Side-chain swaps in a minibinder against a NUDIX domain-containing protein

The target was a NUDIX domain-containing protein.

Target sequence: MKIRHRAYAYITNGSRLLLFTHPEAPEAGIQVPAGTIEPGEDPQDAVMREAKEETGLTELRYEQFLAQDTRDMRDCGREELQYRWFFHLSVQGPTEETWRHGEHAEDGSVIHPFDFFWADVRALPKLVANYDDKIDLLVESMNARKAGIP

Starting design, a 68-residue minibinder: LHFTEDRPLTSEEIEEVVKEAMREAEKEEGEELGDKNFKRLYEFLKNDPNAKGALERASKFARILLRQ

Modelled complex:
């Protein structure tokens, strides 16, 4: 069984959470930004790096570590165990309501375009099942910050 | 399997394209997709069956599935 370490970014702006779809394969479903933690990399550094790379946002603030767990991915069709870290990040300042961004190939073309959009955390669409596992913890973090508790 | 025609794939062609797309993505990522994802890729091409570009579209979807 393969082992992978992943960081998941719950990126907020006000009461909204940043989500994305894959324009080249919409059937893949709706996700939050996430990426592989490199060997020796701090999970907090990984989530900040991956969020910036995948979204193209430059004004991201780290808010809080939410959870770490271990998930057996065989129910998703992969022979894989994931060590997962979930983080609350926020956007500082205005953004587009929707935008496209993604990873680039060596020739400069986009190889994995992502279509980003915002959704209110109280009315989220259905996500790929493992991506919304810690939304309750995110809401707690958001409520603490709205009350002015650092 | 690199079709250039602007025509629908047959069911047999869809199967062959899906098998090749899975093989390419699994080789590149070093992971296996499994039978559940074969069905997803098959339905994906059935809903967009143009032979032109079919392997590229299926390969992109296969790679996305491996990264989820």
């Amino acid at each position: 069984m393969k082992i992978r370490h992943r960081a998941y970014a719950y990126i907020t702006n006000g009461s909204r959470l940043l989500l994305f779809t894959h324009p080249e394969a919409p059937e893949a479903g709706i996700q939050v930004p996430a990426g592989t933690i490199e060997p020796g990399e701090d999970p907090q550094d990984a989530v900040m790096r991956e969020a910036k790379e995948e979204t193209g946002l430059t004004e991201l603030r780290y808010e809080q570590f939410l959870a770490q767990d271990t998930r057996d991915m065989r129910d998703c069709g992969r022979e894989e165990l994931q060590y997962r870290w979930f983080f609350h990040l926020s956007v500082q300042g205005p953004t587009e309501e929707t935008w496209r961004h993604g990873e680039h190939a060596e020739d400069g073309s986009v190889i994995h375009p992502f279509d980003f959009f915002w959704a209110d955390v109280r009315a989220l669409p259905k996500l790929v099942a493992n991506y919304d596992d810690k939304i309750d913890l995110l809401v707690e973090s958001m409520n603490a910050r709205k009350a002015g508790i650092p | 399997l690199h079709f250039t025609e602007d025509r629908p794939l047959t069911s047999e062609e869809i199967e062959e394209v899906v098998k090749e797309a899975m093989r390419e993505a699994e080789k590149e990522e070093g992971e296996e997709l499994g039978d559940k994802n074969f069905k997803r890729l098959y339905e994906f091409l059935k809903n967009d069956p143009n032979a032109k570009g079919a392997l590229e579209r299926a390969s992109k979807f296969a790679r996305i599935l491996l990264r989820q």

Every structure and binding outcome described here was predicted by computation, and none was measured.

The first design changed the binder's arginine 40 to isoleucine, lysine 60 to asparagine and glutamine 68 to glutamate. Its predicted affinity was lower than that of the start. The swaps lay in the second helix, in the third helix and at the C-terminus, and each made the binder more negative. Neither design could be placed reliably on the target, so no contact explained the decline.

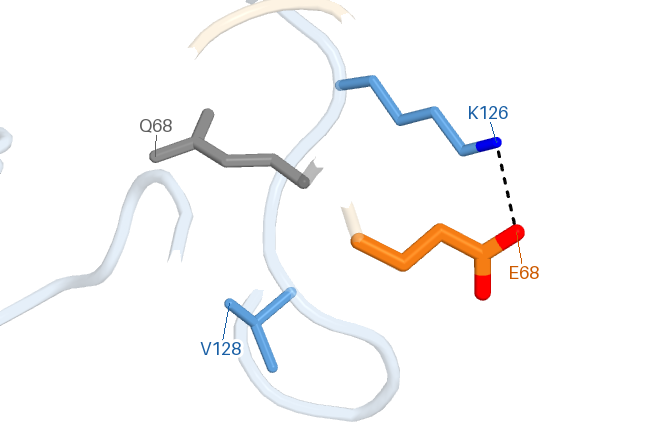
Glutamine 68 to glutamate near target Lys126 and Val128, with the old binder laid onto the new pose, the old side chain gray, the new one orange and target residues blue. Dashes in these pictures mark polar contacts in a single prediction; some don't hold up in repeat predictions, and the text doesn't count them.

The second design changed only glutamine 68 to histidine, and the calculation disfavored it. With either an amide or an imidazole ring at its tail, the binder's position remained uncertain. The start stayed the best design so far.

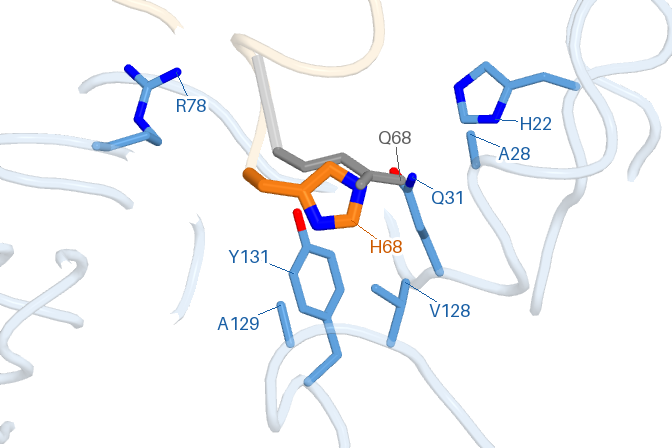
Glutamine 68 to histidine, with target residues including Ala28, Gln31, Val128 and Tyr131.

Swapping glycine 34 to asparagine, in the loop between the binder's first two helices, left predicted affinity about the same. Asparagine added a side chain capable of hydrogen bonding, but no dependable binding mode emerged, and the swap was set aside.

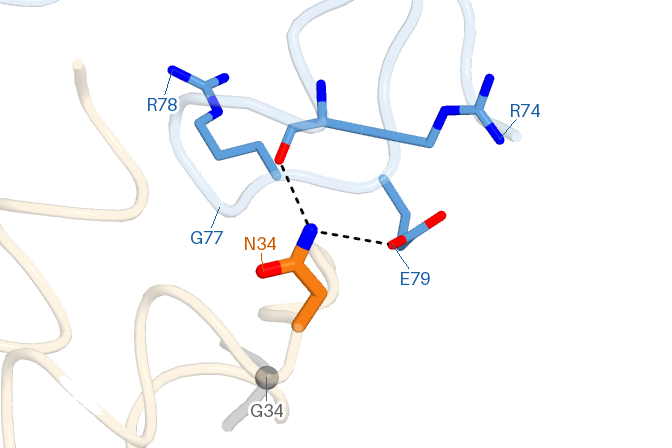
Glycine 34 to asparagine, with target Arg74, Gly77, Arg78 and Glu79.

The next design combined leucine 33 to phenylalanine in that loop with arginine 63 to tryptophan and arginine 67 to methionine in the third helix. It was computed to be roughly neutral. Trading two positive charges for hydrophobic bulk and enlarging the loop residue still gave no well-defined complex, and none of the swaps was kept.

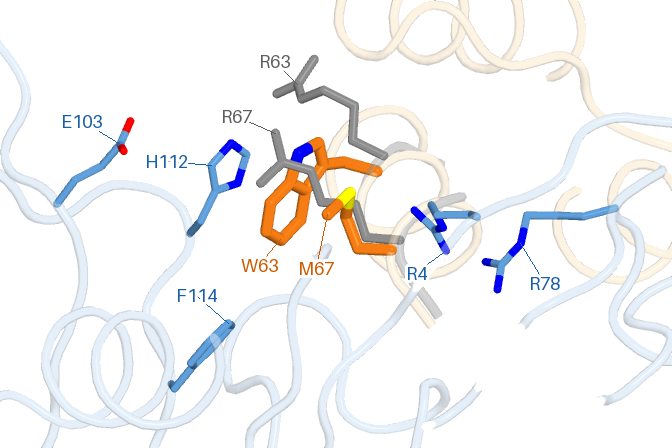
Arginine 67 to methionine and arginine 63 to tryptophan, with target Arg4, Arg78, Glu103, His112 and Phe114.

Changing lysine 36 to glutamate, early in the binder's second helix, made little difference to predicted affinity. The charge reversal left the docking unresolved, and the starting sequence was retained.

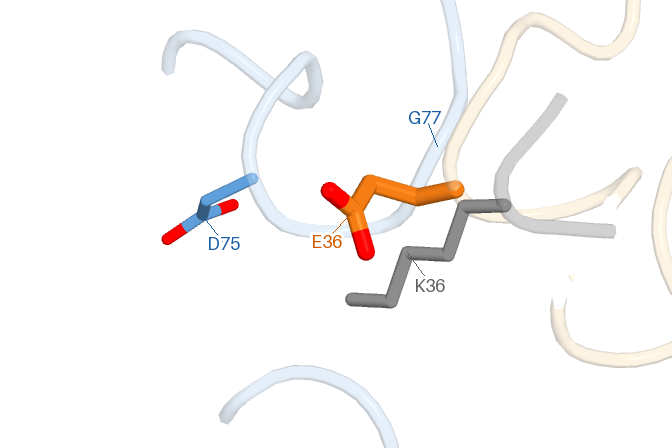
Lysine 36 to glutamate, with target Asp75 and Gly77.

One position along, asparagine 37 to methionine was favored by the calculation. The binder now took up a credible position, with Met37 resting against target Gly77. Glycine leaves its backbone exposed, and a flexible, nonpolar methionine plausibly covered that surface better than a short, polar asparagine could. This became the best design so far.

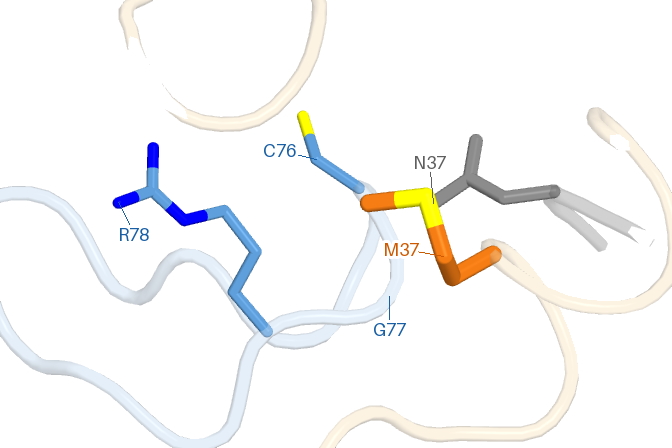
Asparagine 37 to methionine, with target Cys76, Gly77 and Arg78.

With Met37 in place, glycine 34 to asparagine was tried again, and predicted affinity was much higher. Binder Gly34 had made a backbone-to-backbone hydrogen bond with target Gly77. Asn34 kept that bond, packed against Gly77, and added hydrogen bonds to the target's Arg74 backbone and to Glu79. Elsewhere, binder Arg40 gained a hydrogen bond to the backbone of target Cys76, while binder Gln68 lost its packing against target Val128 and Tyr131.

The same swap had made no clear difference in the starting sequence, which suggested that the asparagine paid off only once Met37 had helped settle the loop beside its partners. The design carrying both became the best so far.

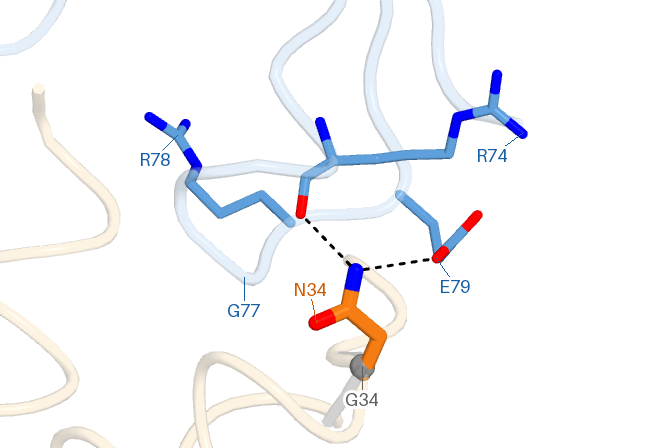
Glycine 34 to asparagine, shown beside target Arg74, Gly77, Arg78 and Glu79.

In the same binder loop, glutamate 31 to aspartate was computed to be unfavorable. Glu31 had lain against target Lys2, Arg78 and Glu80 and formed salt bridges with Arg4 and Arg78. Asp31 paired with Lys2 and Arg4 but lost the packing, while remaining near the like charge of Glu80. The bond from binder Arg40 to target Cys76 also disappeared. The shorter side chain probably gave up useful surface contact without escaping the repulsion, and it was not kept.

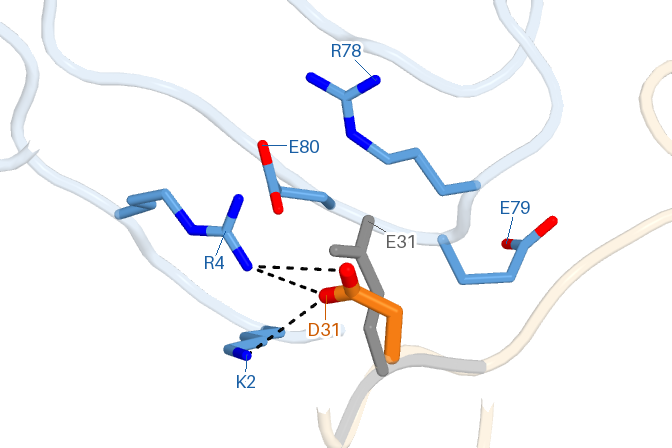
Glutamate 31 to aspartate, with target Lys2, Arg4, Arg78 and Glu80.

The design changing asparagine 34 to histidine was expected to be a far weaker binder than the best so far. Whereas Asn34 had tied together target Arg74, Gly77 and Glu79, the variant could no longer be placed with any certainty. Histidine can also form hydrogen bonds, but its larger ring presumably could not match the geometry of the amide.

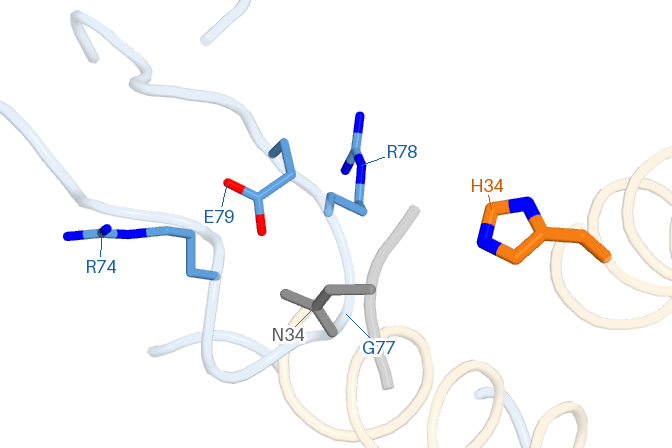
Asparagine 34 to histidine, with the variant laid onto the earlier design's pose beside target Arg74, Gly77, Arg78 and Glu79.

Next door, leucine 33 to isoleucine lowered predicted affinity. Binder Leu33 had packed against target Arg78, while Ile33 only grazed Arg78 and Gly77. Binder Glu31 also lost its packing and salt bridge with Arg78, though it gained a salt bridge with target Lys2. Since the two isomers are similarly hydrophobic, shape was the likely cause: isoleucine branches closer to the backbone and may have fitted less well along the arginine. Leu33 stayed.

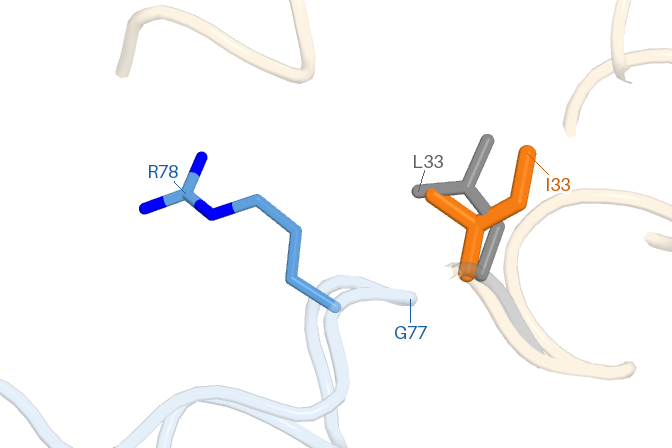
Leucine 33 to isoleucine, with target Gly77 and Arg78.

At the binder's C-terminus, glutamine 68 to phenylalanine was disfavored by the calculation. The Gln68 side chain had hydrogen bonded to target Gln31 and the backbone of Ala28. Phe68 instead lay against target Gln31, Val128 and Tyr131, and its backbone partners changed from Arg78 and Gln82 to Arg4, Arg6 and Arg78. Binder Phe61 lost contact with target Ala28. The ring's new packing apparently did not repay what it displaced, and the swap was dropped.

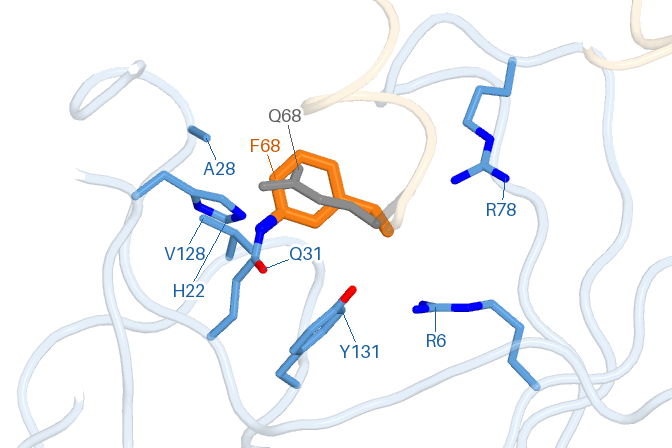
Glutamine 68 to phenylalanine, with target residues including Arg6, Ala28, Gln31, Val128 and Tyr131.

Changing glycine 30 to tyrosine, just after the binder's first helix, gave a much lower predicted affinity. Gly30 had only brushed target Lys2, and Tyr30 found no lasting partner. The binder shifted, losing the salt bridge from its Glu31 to target Arg78 and the hydrogen bonds from its Arg40 and Gln68 to target Cys76 and Gln31, respectively. Glycine's small size or backbone freedom may have been what allowed the loop to sit as it did.

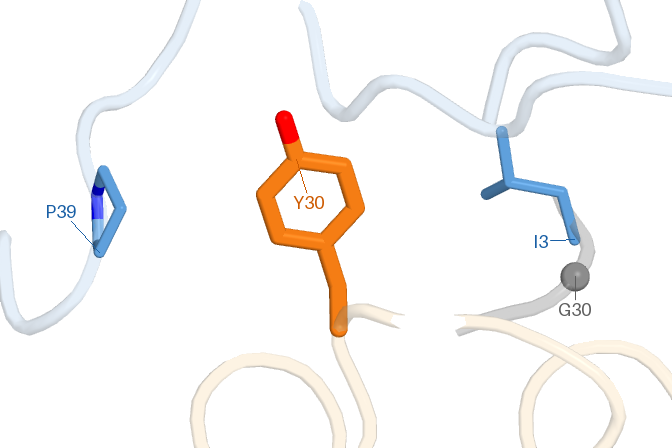
Glycine 30 to tyrosine, with the old binder laid onto the new pose and target Ile3 and Pro39 drawn.

Another design changed glutamate 31 to valine, lysine 36 to isoleucine and glutamine 68 to isoleucine, and was expected to be a stronger binder. Val31 gave up the salt bridges but still packed against target Lys2 and Arg78, with no negative charge beside Glu80. Ile36 kept the contact that Lys36 had made with target Asp75 and added Gly77. Ile68 exchanged glutamine's side-chain hydrogen bonds for packing against target Ala28 and Val128, while its backbone bonded to Arg6 and Arg78.

Nearby, binder Ile64 gained contact with target Glu24 and Ala25, although binder Phe44 and Phe61 lost their respective contacts with target Glu27 and Ala28. Compact nonpolar side chains seemed to suit these surfaces, but no single swap could be credited. All three were carried forward in the new best design so far.

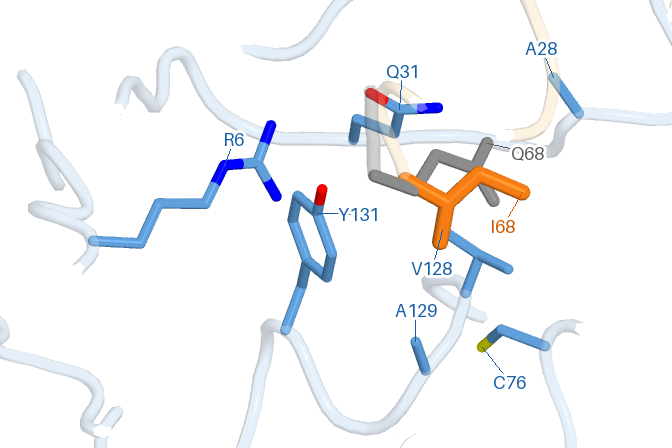
Glutamine 68 to isoleucine, with target residues including Arg6, Ala28, Gln31 and Val128.

On that background, lysine 60 to arginine in the third helix left predicted affinity essentially unchanged. Both residues formed a salt bridge with target Glu24. Arg60 also reached the backbone of target Ile111 with a hydrogen bond and leaned on His112, but these additions brought no evident benefit, perhaps because the shared charge pairing mattered more. Lys60 was retained.

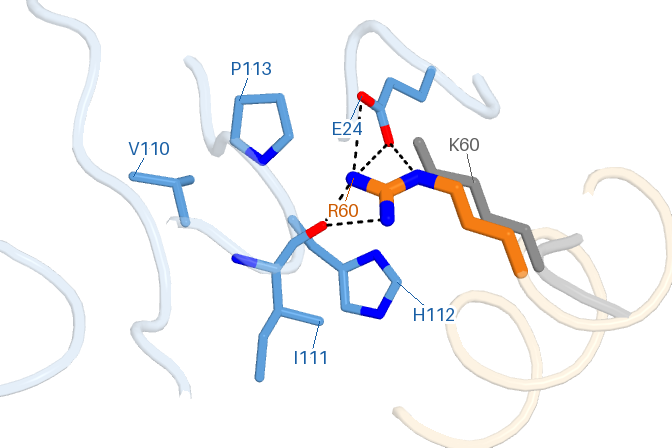
Lysine 60 to arginine, with target residues including Glu24, Ile111 and His112.

The swap of asparagine 34 to aspartate was computed to be unfavorable. Asp34 preserved the backbone bond and packing with target Gly77 but lost the hydrogen bonds to the Arg74 backbone and Glu79. Aspartate has nearly the shape of asparagine, yet its charged side chain cannot donate a hydrogen bond, and here it sat close to the negative Glu79. The comparison pointed to the amide's donor group as a key part of Asn34, which stayed.

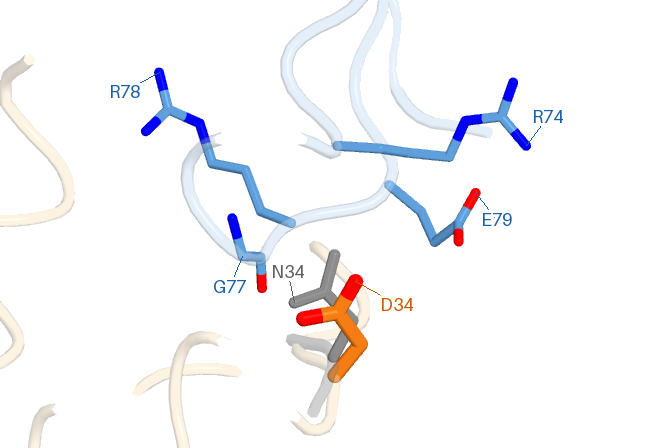
Asparagine 34 to aspartate, with target Arg74, Gly77, Arg78 and Glu79.

A design combining asparagine 34 to glycine, serine 59 to lysine and isoleucine 68 to glutamine had lower predicted affinity than the best so far. Gly34 held only the backbone bond to target Gly77, and position 59 in the third helix made no consistent contact before or after. Gln68 recovered its hydrogen bonds to target Ala28 and Gln31, but binder Ile64 came away from target Glu24 and Ala25, and binder Val31 from target Arg78. A cost from removing Asn34 fitted the earlier results, although this design could not separate the three swaps.

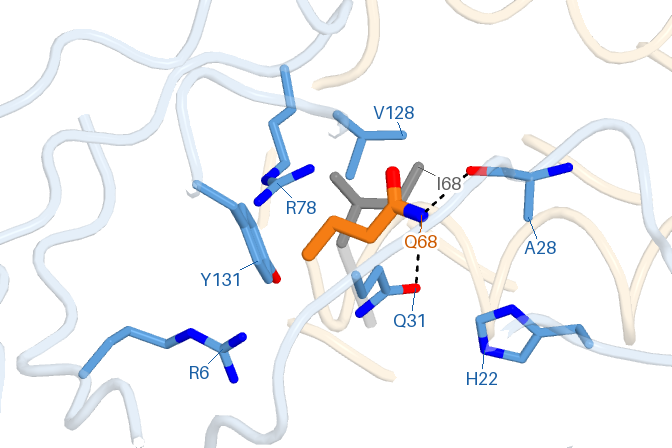
Isoleucine 68 to glutamine, with target residues including Ala28, Gln31, Arg78 and Val128.

Changing leucine 33 to serine was strongly disfavored by the calculation. Leucine's packing against target Arg78 gave way to glancing contact with Gly77, Arg78 and Glu79. Farther off, binder Arg67 lost its salt bridge with target Glu54, and binder Ile64 its contact with target Glu24. Together with the isoleucine result, this suggested that the position needed both the nonpolar bulk and the shape of leucine.

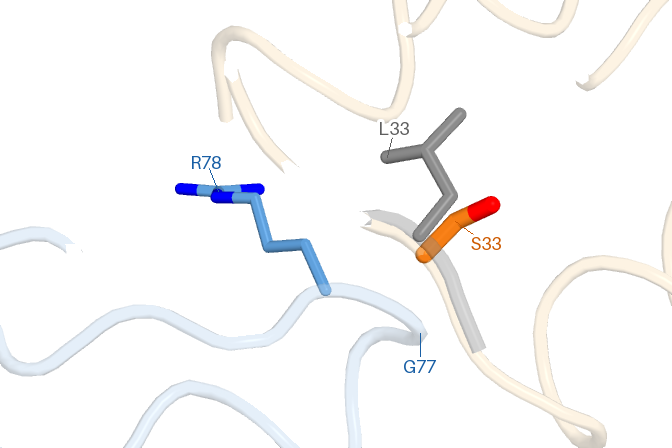
Leucine 33 to serine, with target Gly77 and Arg78.

The best design overall carried glutamate 31 to valine, glycine 34 to asparagine, lysine 36 to isoleucine, asparagine 37 to methionine and glutamine 68 to isoleucine. It was expected to be a far stronger binder than the start, and its interface was modelled with confidence.

Final sequence: LHFTEDRPLTSEEIEEVVKEAMREAEKEEGVELNDIMFKRLYEFLKNDPNAKGALERASKFARILLRI

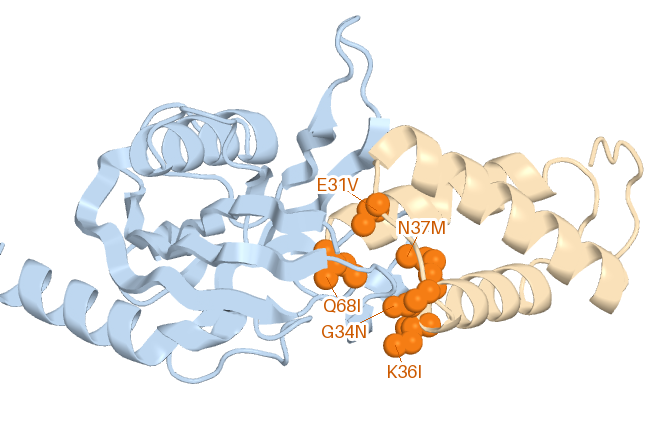
The whole final complex, with the target pale blue, the binder pale orange and side chains that differ from the start as orange spheres.

Above all, the predictions favored a close fit to the target's stretch from Arg74 to Glu79. The best-supported binder residues were methionine at 37 to cover Gly77, asparagine at 34 to donate hydrogen bonds to Arg74 and Glu79 once Met37 was present, and leucine at 33 to lie along Arg78. Compact nonpolar residues at 31, 36 and 68 were favored as a group. The binder's third helix completed the modelled interface, with Phe61, Ile64 and Leu65 against the target's His22 to Ala28 region, Lys60 paired with target Glu24, and Arg67 with target Glu54 and Glu103. Of these helix positions, only 60 was tested alone, and it accepted either lysine or arginine.

The predictions disfavored histidine or aspartate at binder position 34, isoleucine or serine at 33, aspartate at 31, phenylalanine or histidine at 68, and a bulky tyrosine in place of Gly30. Added contacts did not by themselves raise predicted affinity, which appeared to depend most on the shape and hydrogen-bonding ability of the binder's short loop and the helix turn that followed it.